Interviewer: The target is a bacterial N-acetylglutamate synthase, with this sequence: MKINLNNKRFTSISNTNNAEVSSATIFRYYQKQNVVWASYNGGQIVQGHLIGKIVNDHLEFVYHHINLNNEIMTGECKSYPEITIGGKILLKEFWKWTCKDHSSGESTLLEM

The starting nanobody, numbered sequentially along its chain, is: QWQLVESGGGLVQAGGSLRLSCTASGFTIGAYVMGWYRQTAGNEREWVAFIYPDGSTIYADSVKGRFTISRDNAKNTVYLQMNSLKPEDTAVYYCAADTDGSEGLSWGQGTPVTVSS

Backbone model:
């Protein structure tokens, strides 16, 4: 399945307890060929950005953001797109903080 | 200037039903993603359901089969029919709209729902 995330908006609908993104966070994705980038904000996120690339059937990216405590947070993520019955994209995400405690987590994003 | 106004919250016993309404003014709901969220004290808002411009719907796992989101475009109103209510459904329920190019959702003021055991 070819992945096309260009000009798509997502919100988070599920997160593990150590995540900072939430259902109040909106992601704006862009894509040119295999290169993907996005901005995100809302909830605990003042401003965030990610950049990555499509690898076969998934996206691999690094991200960083400023949270409400004025901390710079960084991490890495593998994101696996799925199509819902309604034709919307779901992103199943497996990420790891590369700051603080270096813990891992999971999130699910849904296309708006 | 646009506005979202929720109504229909209240006190209900477990197993009961409530229908929430969200009437919009200043924009046409059918053009936007509309939804319901809920919030308990000390927690972030939890997504409940979306209804998309094309009429398709999607639900959180915790409410599937019990809650139904719908809309009446002529009344510019979104509904949440809540059946088989459980005490864990107790929350303030918020209507939400993806109405502009700003960096977030637009929210109503909320309507409290209490489900007693």
């Amino acid at each position: 399945m070819k992945i096309n995330l260009n000009n798509k908006r997502f919100t988070s609908i599920s997160n593990t307890n150590n995540a900072e993104v939430s259902s109040a966070t909106i992601f704006r994705y862009y894509q040119k060929q295999n290169v993907v980038w996005a901005s995100y904000n809302g909830g605990q996120i003042v401003q965030g950005h990610l950049i990555g690339k499509i690898v076969n059937d998934h996206l691999e990216f690094v991200y960083h953001h400023i949270n409400l405590n004025n901390e710079i947070m960084t991490g890495e993520c593998k994101s696996y797109p799925e199509i819902t019955i309604g034709g919307k994209i779901l992103l199943k995400e497996f990420w790891k903080w590369t700051c603080k405690d270096h813990s891992s987590g999971e999130s699910t994003l849904l296309e708006m | 200037q646009w506005q979202l106004v929720e109504s229909g919250g209240g006190l209900v016993q477990a197993g009961g039903s409530l229908r929430l309404s969200c009437t919009a003014s200043g924009f046409t709901i059918g053009a936007y993603v509309m939804g319901w969220y809920r919030q308990t004290a000390g927690n972030e808002r939890e997504w409940v359901a979306f209804i998309y411009p094309d009429g398709s719907t999607i639900y959180a796992d915790s409410v599937k089969g019990r809650f139904t989101i719908s809309r009446d475009n002529a009344k510019n109103t979104v509904y949440l029919q809540m059946n088989s209510l459980k005490p864990e459904d107790t929350a303030v329920y918020y209507c939400a709209a993806d109405t502009d190019g700003s960096e977030g959702l637009s929210w109503g003021q909320g309507t409290p729902v209490t489900v007693s055991s």

Designer: All structures and outcomes here are computed rather than measured, with each change in binding reflecting how a structure prediction model rates that variant's interface.

Interviewer: What does Glu103Asp, in the binder's CDR3, do?

Designer: It is predicted to be neutral, so the starting design stays. Glu103 only grazes the target's Asn41, and aspartate, with the same charge on a shorter side chain, has no lasting contact. Nearby, the binder's Leu105 gains a contact with the target's Ile26, without any net benefit.

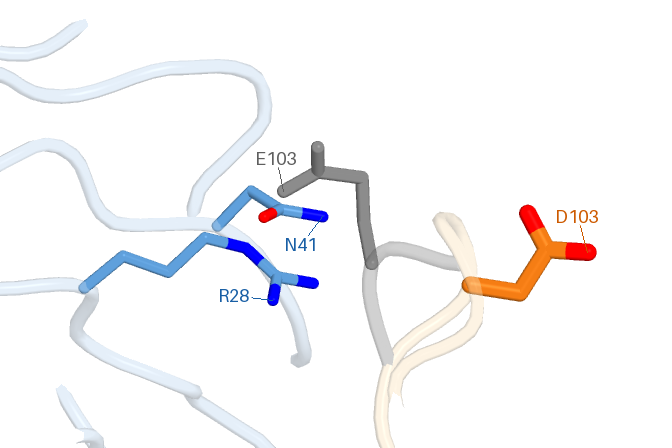
Glu103Asp is shown with the old side chain in gray, the new one in orange, and target residues Arg28 and Asn41 in blue. Only one of the repeated predictions is pictured each time, with dashes for its possible hydrogen bonds; the text counts only contacts that most of the models share.

Interviewer: What about Asp98Thr, in the same loop?

Designer: Predicted binding is much weaker. Asp98 forms a salt bridge with the target's Arg9 and rests against its Met112. Threonine is similar in size but has no negative charge, and with it the nanobody can no longer be placed reliably on the target. Losing the charge pair is the likely cause.

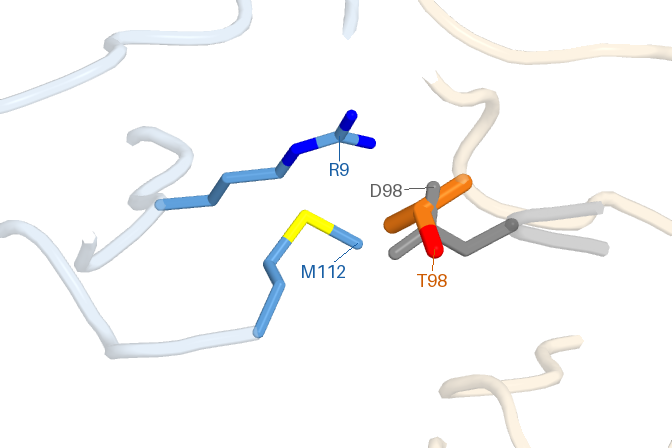
Asp98Thr is shown with the target's Arg9 and Met112.

Interviewer: How does Gly104Ile, also in CDR3, fare?

Designer: It ranks far worse than the starting design. Gly104 lies just within reach of the target's Ile26, so a hydrophobic side chain might seem a natural addition, yet the variant has no dependable bound arrangement. The loop may need glycine's small size or the backbone angles it allows.

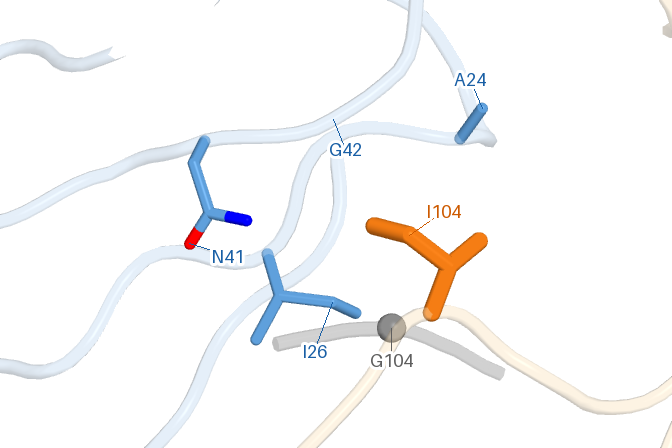
Gly104Ile appears with target residues Ala24, Ile26, Asn41 and Gly42.

Interviewer: And Leu105Val, one position along the binder?

Designer: The modelled interaction gets weaker. Leucine lightly brushes the target's Ser23 and Met112, whereas the shorter valine settles against its Ile26. A new contact is therefore no guarantee of improvement. Valine branches next to the backbone and may alter how the loop sits, though the contacts alone don't explain the loss.

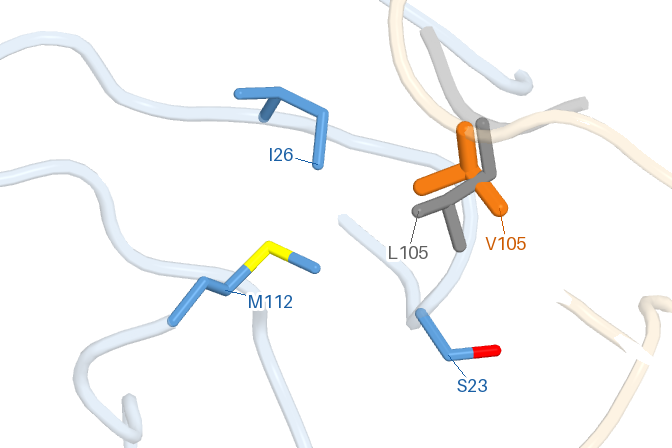
Leu105Val is drawn with the target's Ser23, Ile26 and Met112.

Interviewer: What happens with Asp98Leu in CDR3?

Designer: This substitution is predicted to be strongly deleterious. Leucine could in principle suit the target's hydrophobic Met112, but it cannot replace aspartate's salt bridge to Arg9, and no convincing complex emerges. As with threonine, the missing charge seems to be the problem.

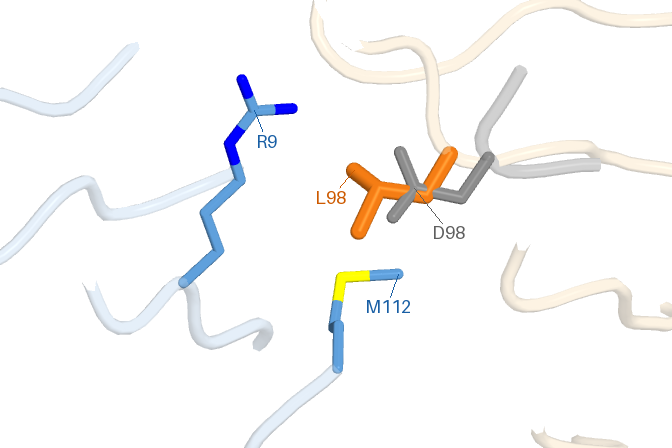
Asp98Leu is shown beside target residues Arg9 and Met112.

Interviewer: How does the binder respond to Gly104Phe?

Designer: Predicted binding is reduced, though less severely than with isoleucine. Glycine's faint contact with the target's Ile26 gives way to a faint one with Asn41. The aromatic ring apparently finds nowhere to bury itself, so it adds bulk with little in return.

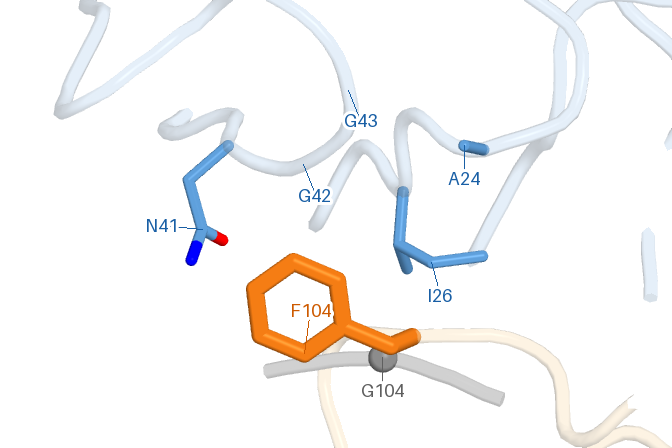
Gly104Phe appears with the target's Ala24, Ile26, Asn41, Gly42 and Gly43.

Interviewer: What of Glu103Trp, next door in CDR3?

Designer: It ranks worse, and the starting sequence remains the best design so far. Tryptophan merely skims the target's Asn41, just as glutamate does. The contacts offer no clear reason for the drop, though a large, mostly nonpolar ring may be poorly suited to the rim of the interface.

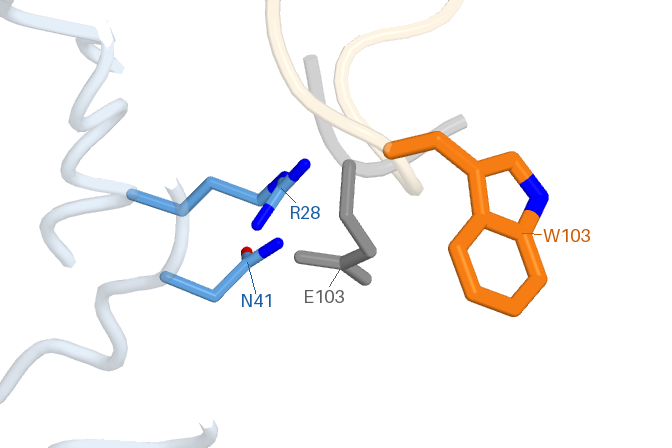
Glu103Trp is drawn with target residues Arg28 and Asn41.

Interviewer: What does Ser56Val do in CDR2?

Designer: Predicted binding is stronger, and this variant becomes the best design so far. Serine makes no persistent contact, while valine nestles against the target's Gly86 and Lys88. Two binder neighbours also engage that lysine: Asp54 gains a salt bridge and Ile58 gains a packing contact. Lysine has a long hydrocarbon stem and a charged tip, so valine plausibly supports the stem and helps present the tip to Asp54.

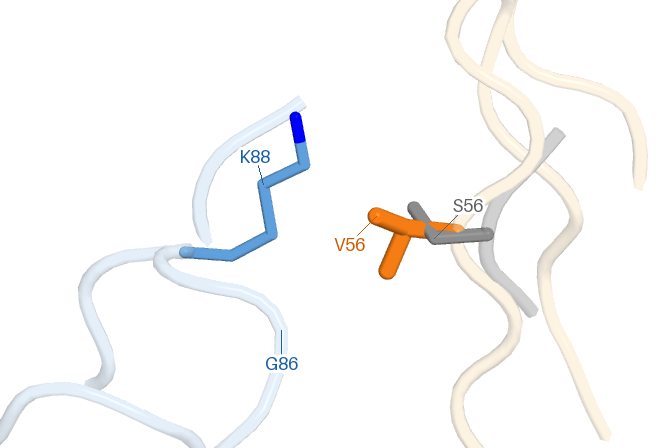
Ser56Val is shown with the target's Gly86 and Lys88.

Interviewer: With Val56 in place, what is the effect of Ile58Leu in CDR2?

Designer: The modelled interaction gets stronger, so Leu58 is carried forward with Val56. Both isoleucine and leucine lie against the target's Thr84, Lys88 and Leu110, so a change of partners cannot explain the gain. Moving the branch farther from the backbone may let the same hydrophobic volume fit this patch more comfortably.

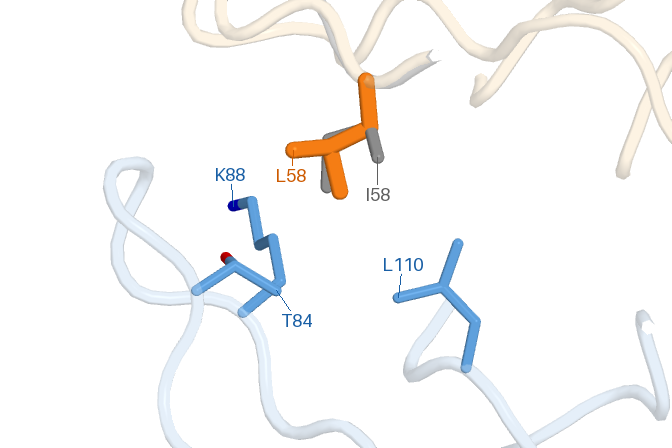
Ile58Leu appears with target residues Thr84, Lys88 and Leu110.

Interviewer: And Asp98Met, in that design's CDR3?

Designer: It ranks far below the best design so far. Methionine is long and flexible, but it has no charge to pair with the target's Arg9 as aspartate does, and the binder's placement becomes uncertain. Three uncharged replacements of different shapes now point to the importance of that salt bridge.

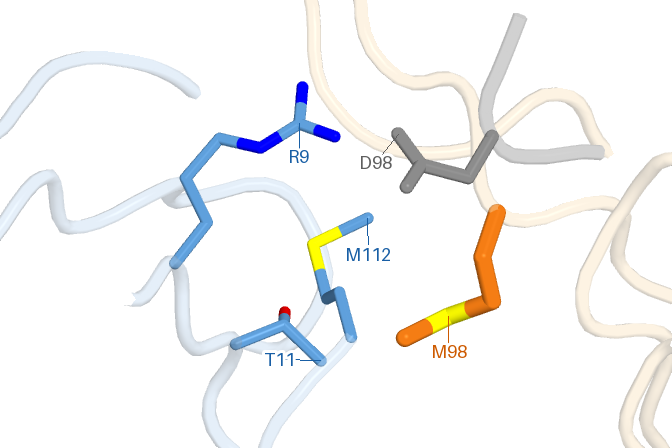
Asp98Met is drawn with the target's Arg9, Thr11 and Met112.

Interviewer: How does Tyr52Ser, in CDR2, turn out?

Designer: Predicted binding is greatly reduced. Tyr52 leans against the target's Lys88 and Met112 and hydrogen bonds to the backbone of its Glu111. Serine keeps a hydroxyl but lacks the ring and is probably too short to reach that backbone. The prediction gives no trustworthy binding mode for it.

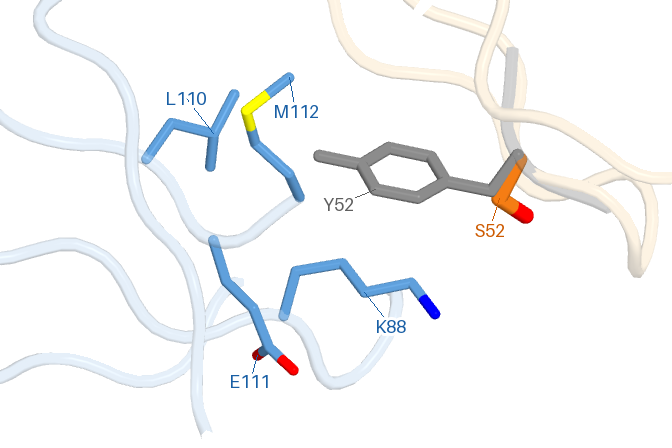
Tyr52Ser is laid onto the earlier design's pose, with target residues Lys88, Leu110, Glu111 and Met112.

Interviewer: What about Val33Leu, in CDR1?

Designer: It is predicted to be beneficial, and Leu33 joins Val56 and Leu58 in the best design so far. Valine already touches the target's Met112, and leucine keeps that same partner. Its extra carbon and longer reach may fill the space beside the methionine more snugly, although that is an inference.

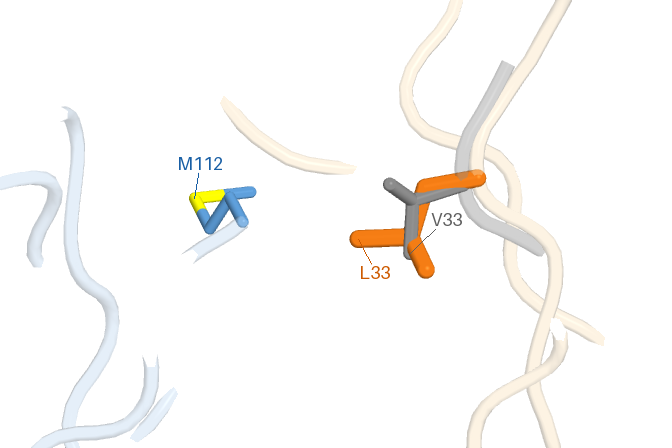
Val33Leu is shown beside the target's Met112.

Interviewer: What does Val56Ser, restoring the original CDR2 residue, do in this background?

Designer: The modelled interaction gets weaker, so valine stays. Serine gives up the contacts with the target's Gly86 and Lys88, and the binder's Asp54 loses its salt bridge to that lysine. This mirrors the forward substitution and supports the idea that packing at position 56 steadies the neighbouring charge pair.

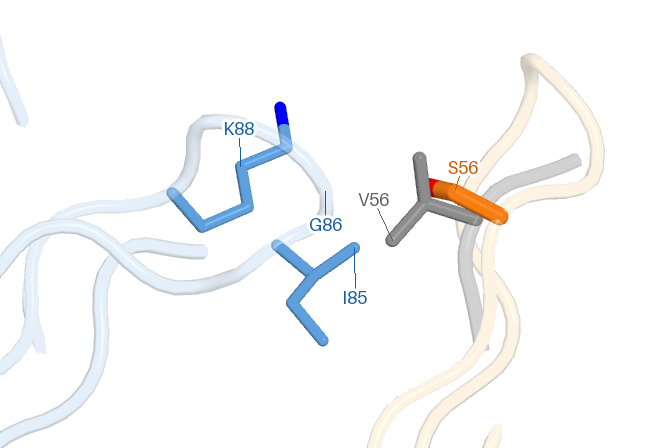
Val56Ser appears with target residues Ile85, Gly86 and Lys88.

Interviewer: How does Tyr52Asn in CDR2 compare?

Designer: Predicted binding is far weaker. In the best design so far, Tyr52 lies along the target's Lys88 and keeps its hydrogen bond to the Glu111 backbone. With asparagine, the complex cannot be modelled with confidence. An amide can form hydrogen bonds, but that seems insufficient without tyrosine's length and flat surface.

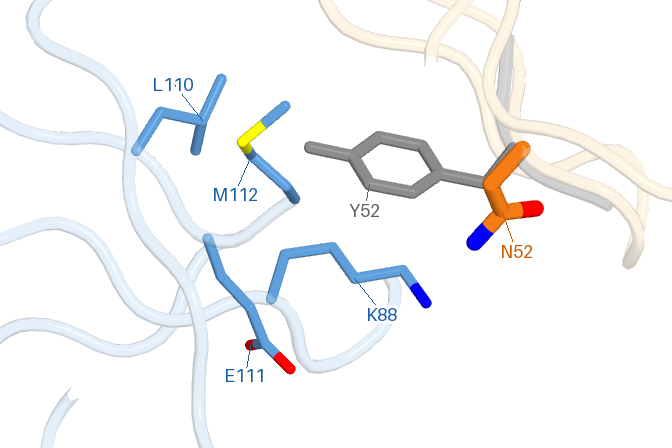
Tyr52Asn is overlaid on the earlier design's pose, with the target's Lys88, Leu110, Glu111 and Met112.

Interviewer: And Tyr52Lys, at the same binder position?

Designer: That is predicted to be highly deleterious, again leaving no reliable placement. Lysine has length, but it removes the ring that rests on the target's Lys88 and would bring a like charge close to it. Repulsion may contribute, but the neutral replacements also fare badly, so the loss of tyrosine's packing and precisely placed hydroxyl is the simpler shared explanation.

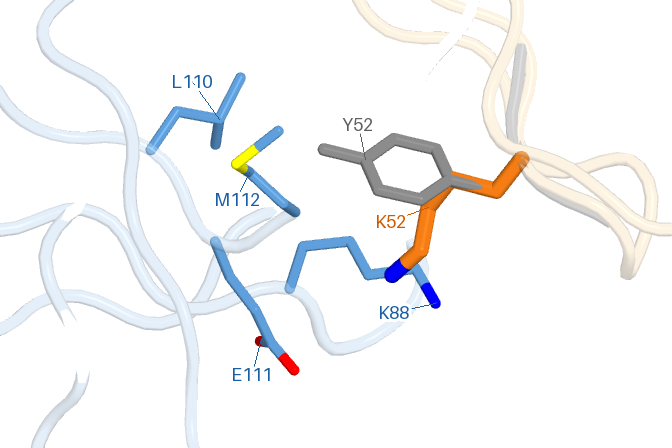
Tyr52Lys is placed on the earlier design's pose, with target residues Lys88, Leu110, Glu111 and Met112.

Interviewer: What happens with Gly104Val in CDR3?

Designer: It ranks much worse. Glycine still has only a glancing contact with the target's Ile26, yet valine leaves the bound arrangement unresolved. Valine and isoleucine both branch next to the backbone, and both cost more than phenylalanine. This suggests a loop that needs room or flexibility here and tolerates such branching especially poorly.

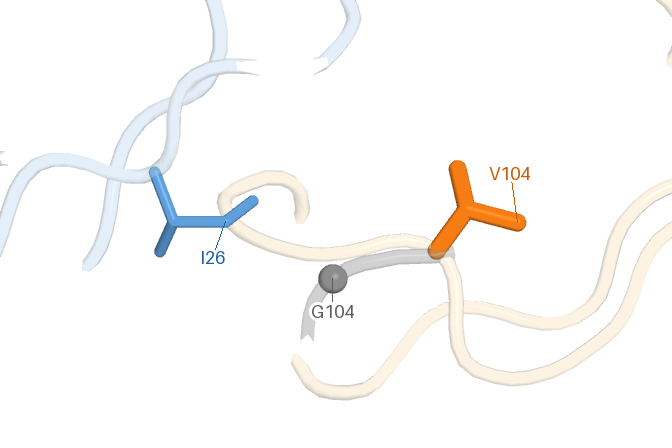
Gly104Val is laid onto the earlier design's pose, with the target's Ile26.

Interviewer: Which design is best overall?

Designer: It is the one carrying Val33Leu, Ser56Val and Ile58Leu. It ranks far better than the start, and its interface is predicted with confidence. Its sequence is: QWQLVESGGGLVQAGGSLRLSCTASGFTIGAYLMGWYRQTAGNEREWVAFIYPDGVTLYADSVKGRFTISRDNAKNTVYLQMNSLKPEDTAVYYCAADTDGSEGLSWGQGTPVTVSS

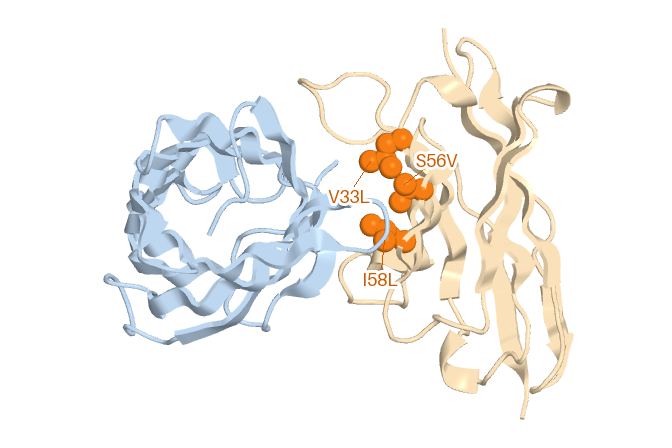
The whole final complex has the target in pale blue, the binder in pale orange, and the side chains that differ from the start as orange spheres.

Interviewer: So what does this target want from a binder?

Designer: The predictions favor keeping two binder anchors. Asp98 supplies a negative charge for the target's Arg9, and Tyr52 supplies an aromatic ring for its Lys88 and a hydrogen bond to its Glu111 backbone.

Around these, they favor well-fitted aliphatic side chains: Leu33 against the target's Met112, Val56 against its Gly86 and Lys88, and Leu58 against its Thr84, Lys88 and Leu110. The target's Lys88 seems best served by nonpolar packing together with an acidic partner, the binder's Asp54.

Other binder residues complete the modelled interface, although no substitution tests them. Tyr37 meets the target's Ser23, Trp47 its Ile13 and Leu110, and Phe50 its Thr11 and Leu110, while the backbone of Gly101 hydrogen bonds to its Arg28.

On the binder, the predictions argue against removing the charge at 98, swapping the ring at 52 for a nonaromatic polar or basic side chain, or returning to serine at 56. In CDR3 they favor glycine at 104, leucine over valine at 105, and either acidic residue over tryptophan at 103, so a position with little target contact is not necessarily free to change.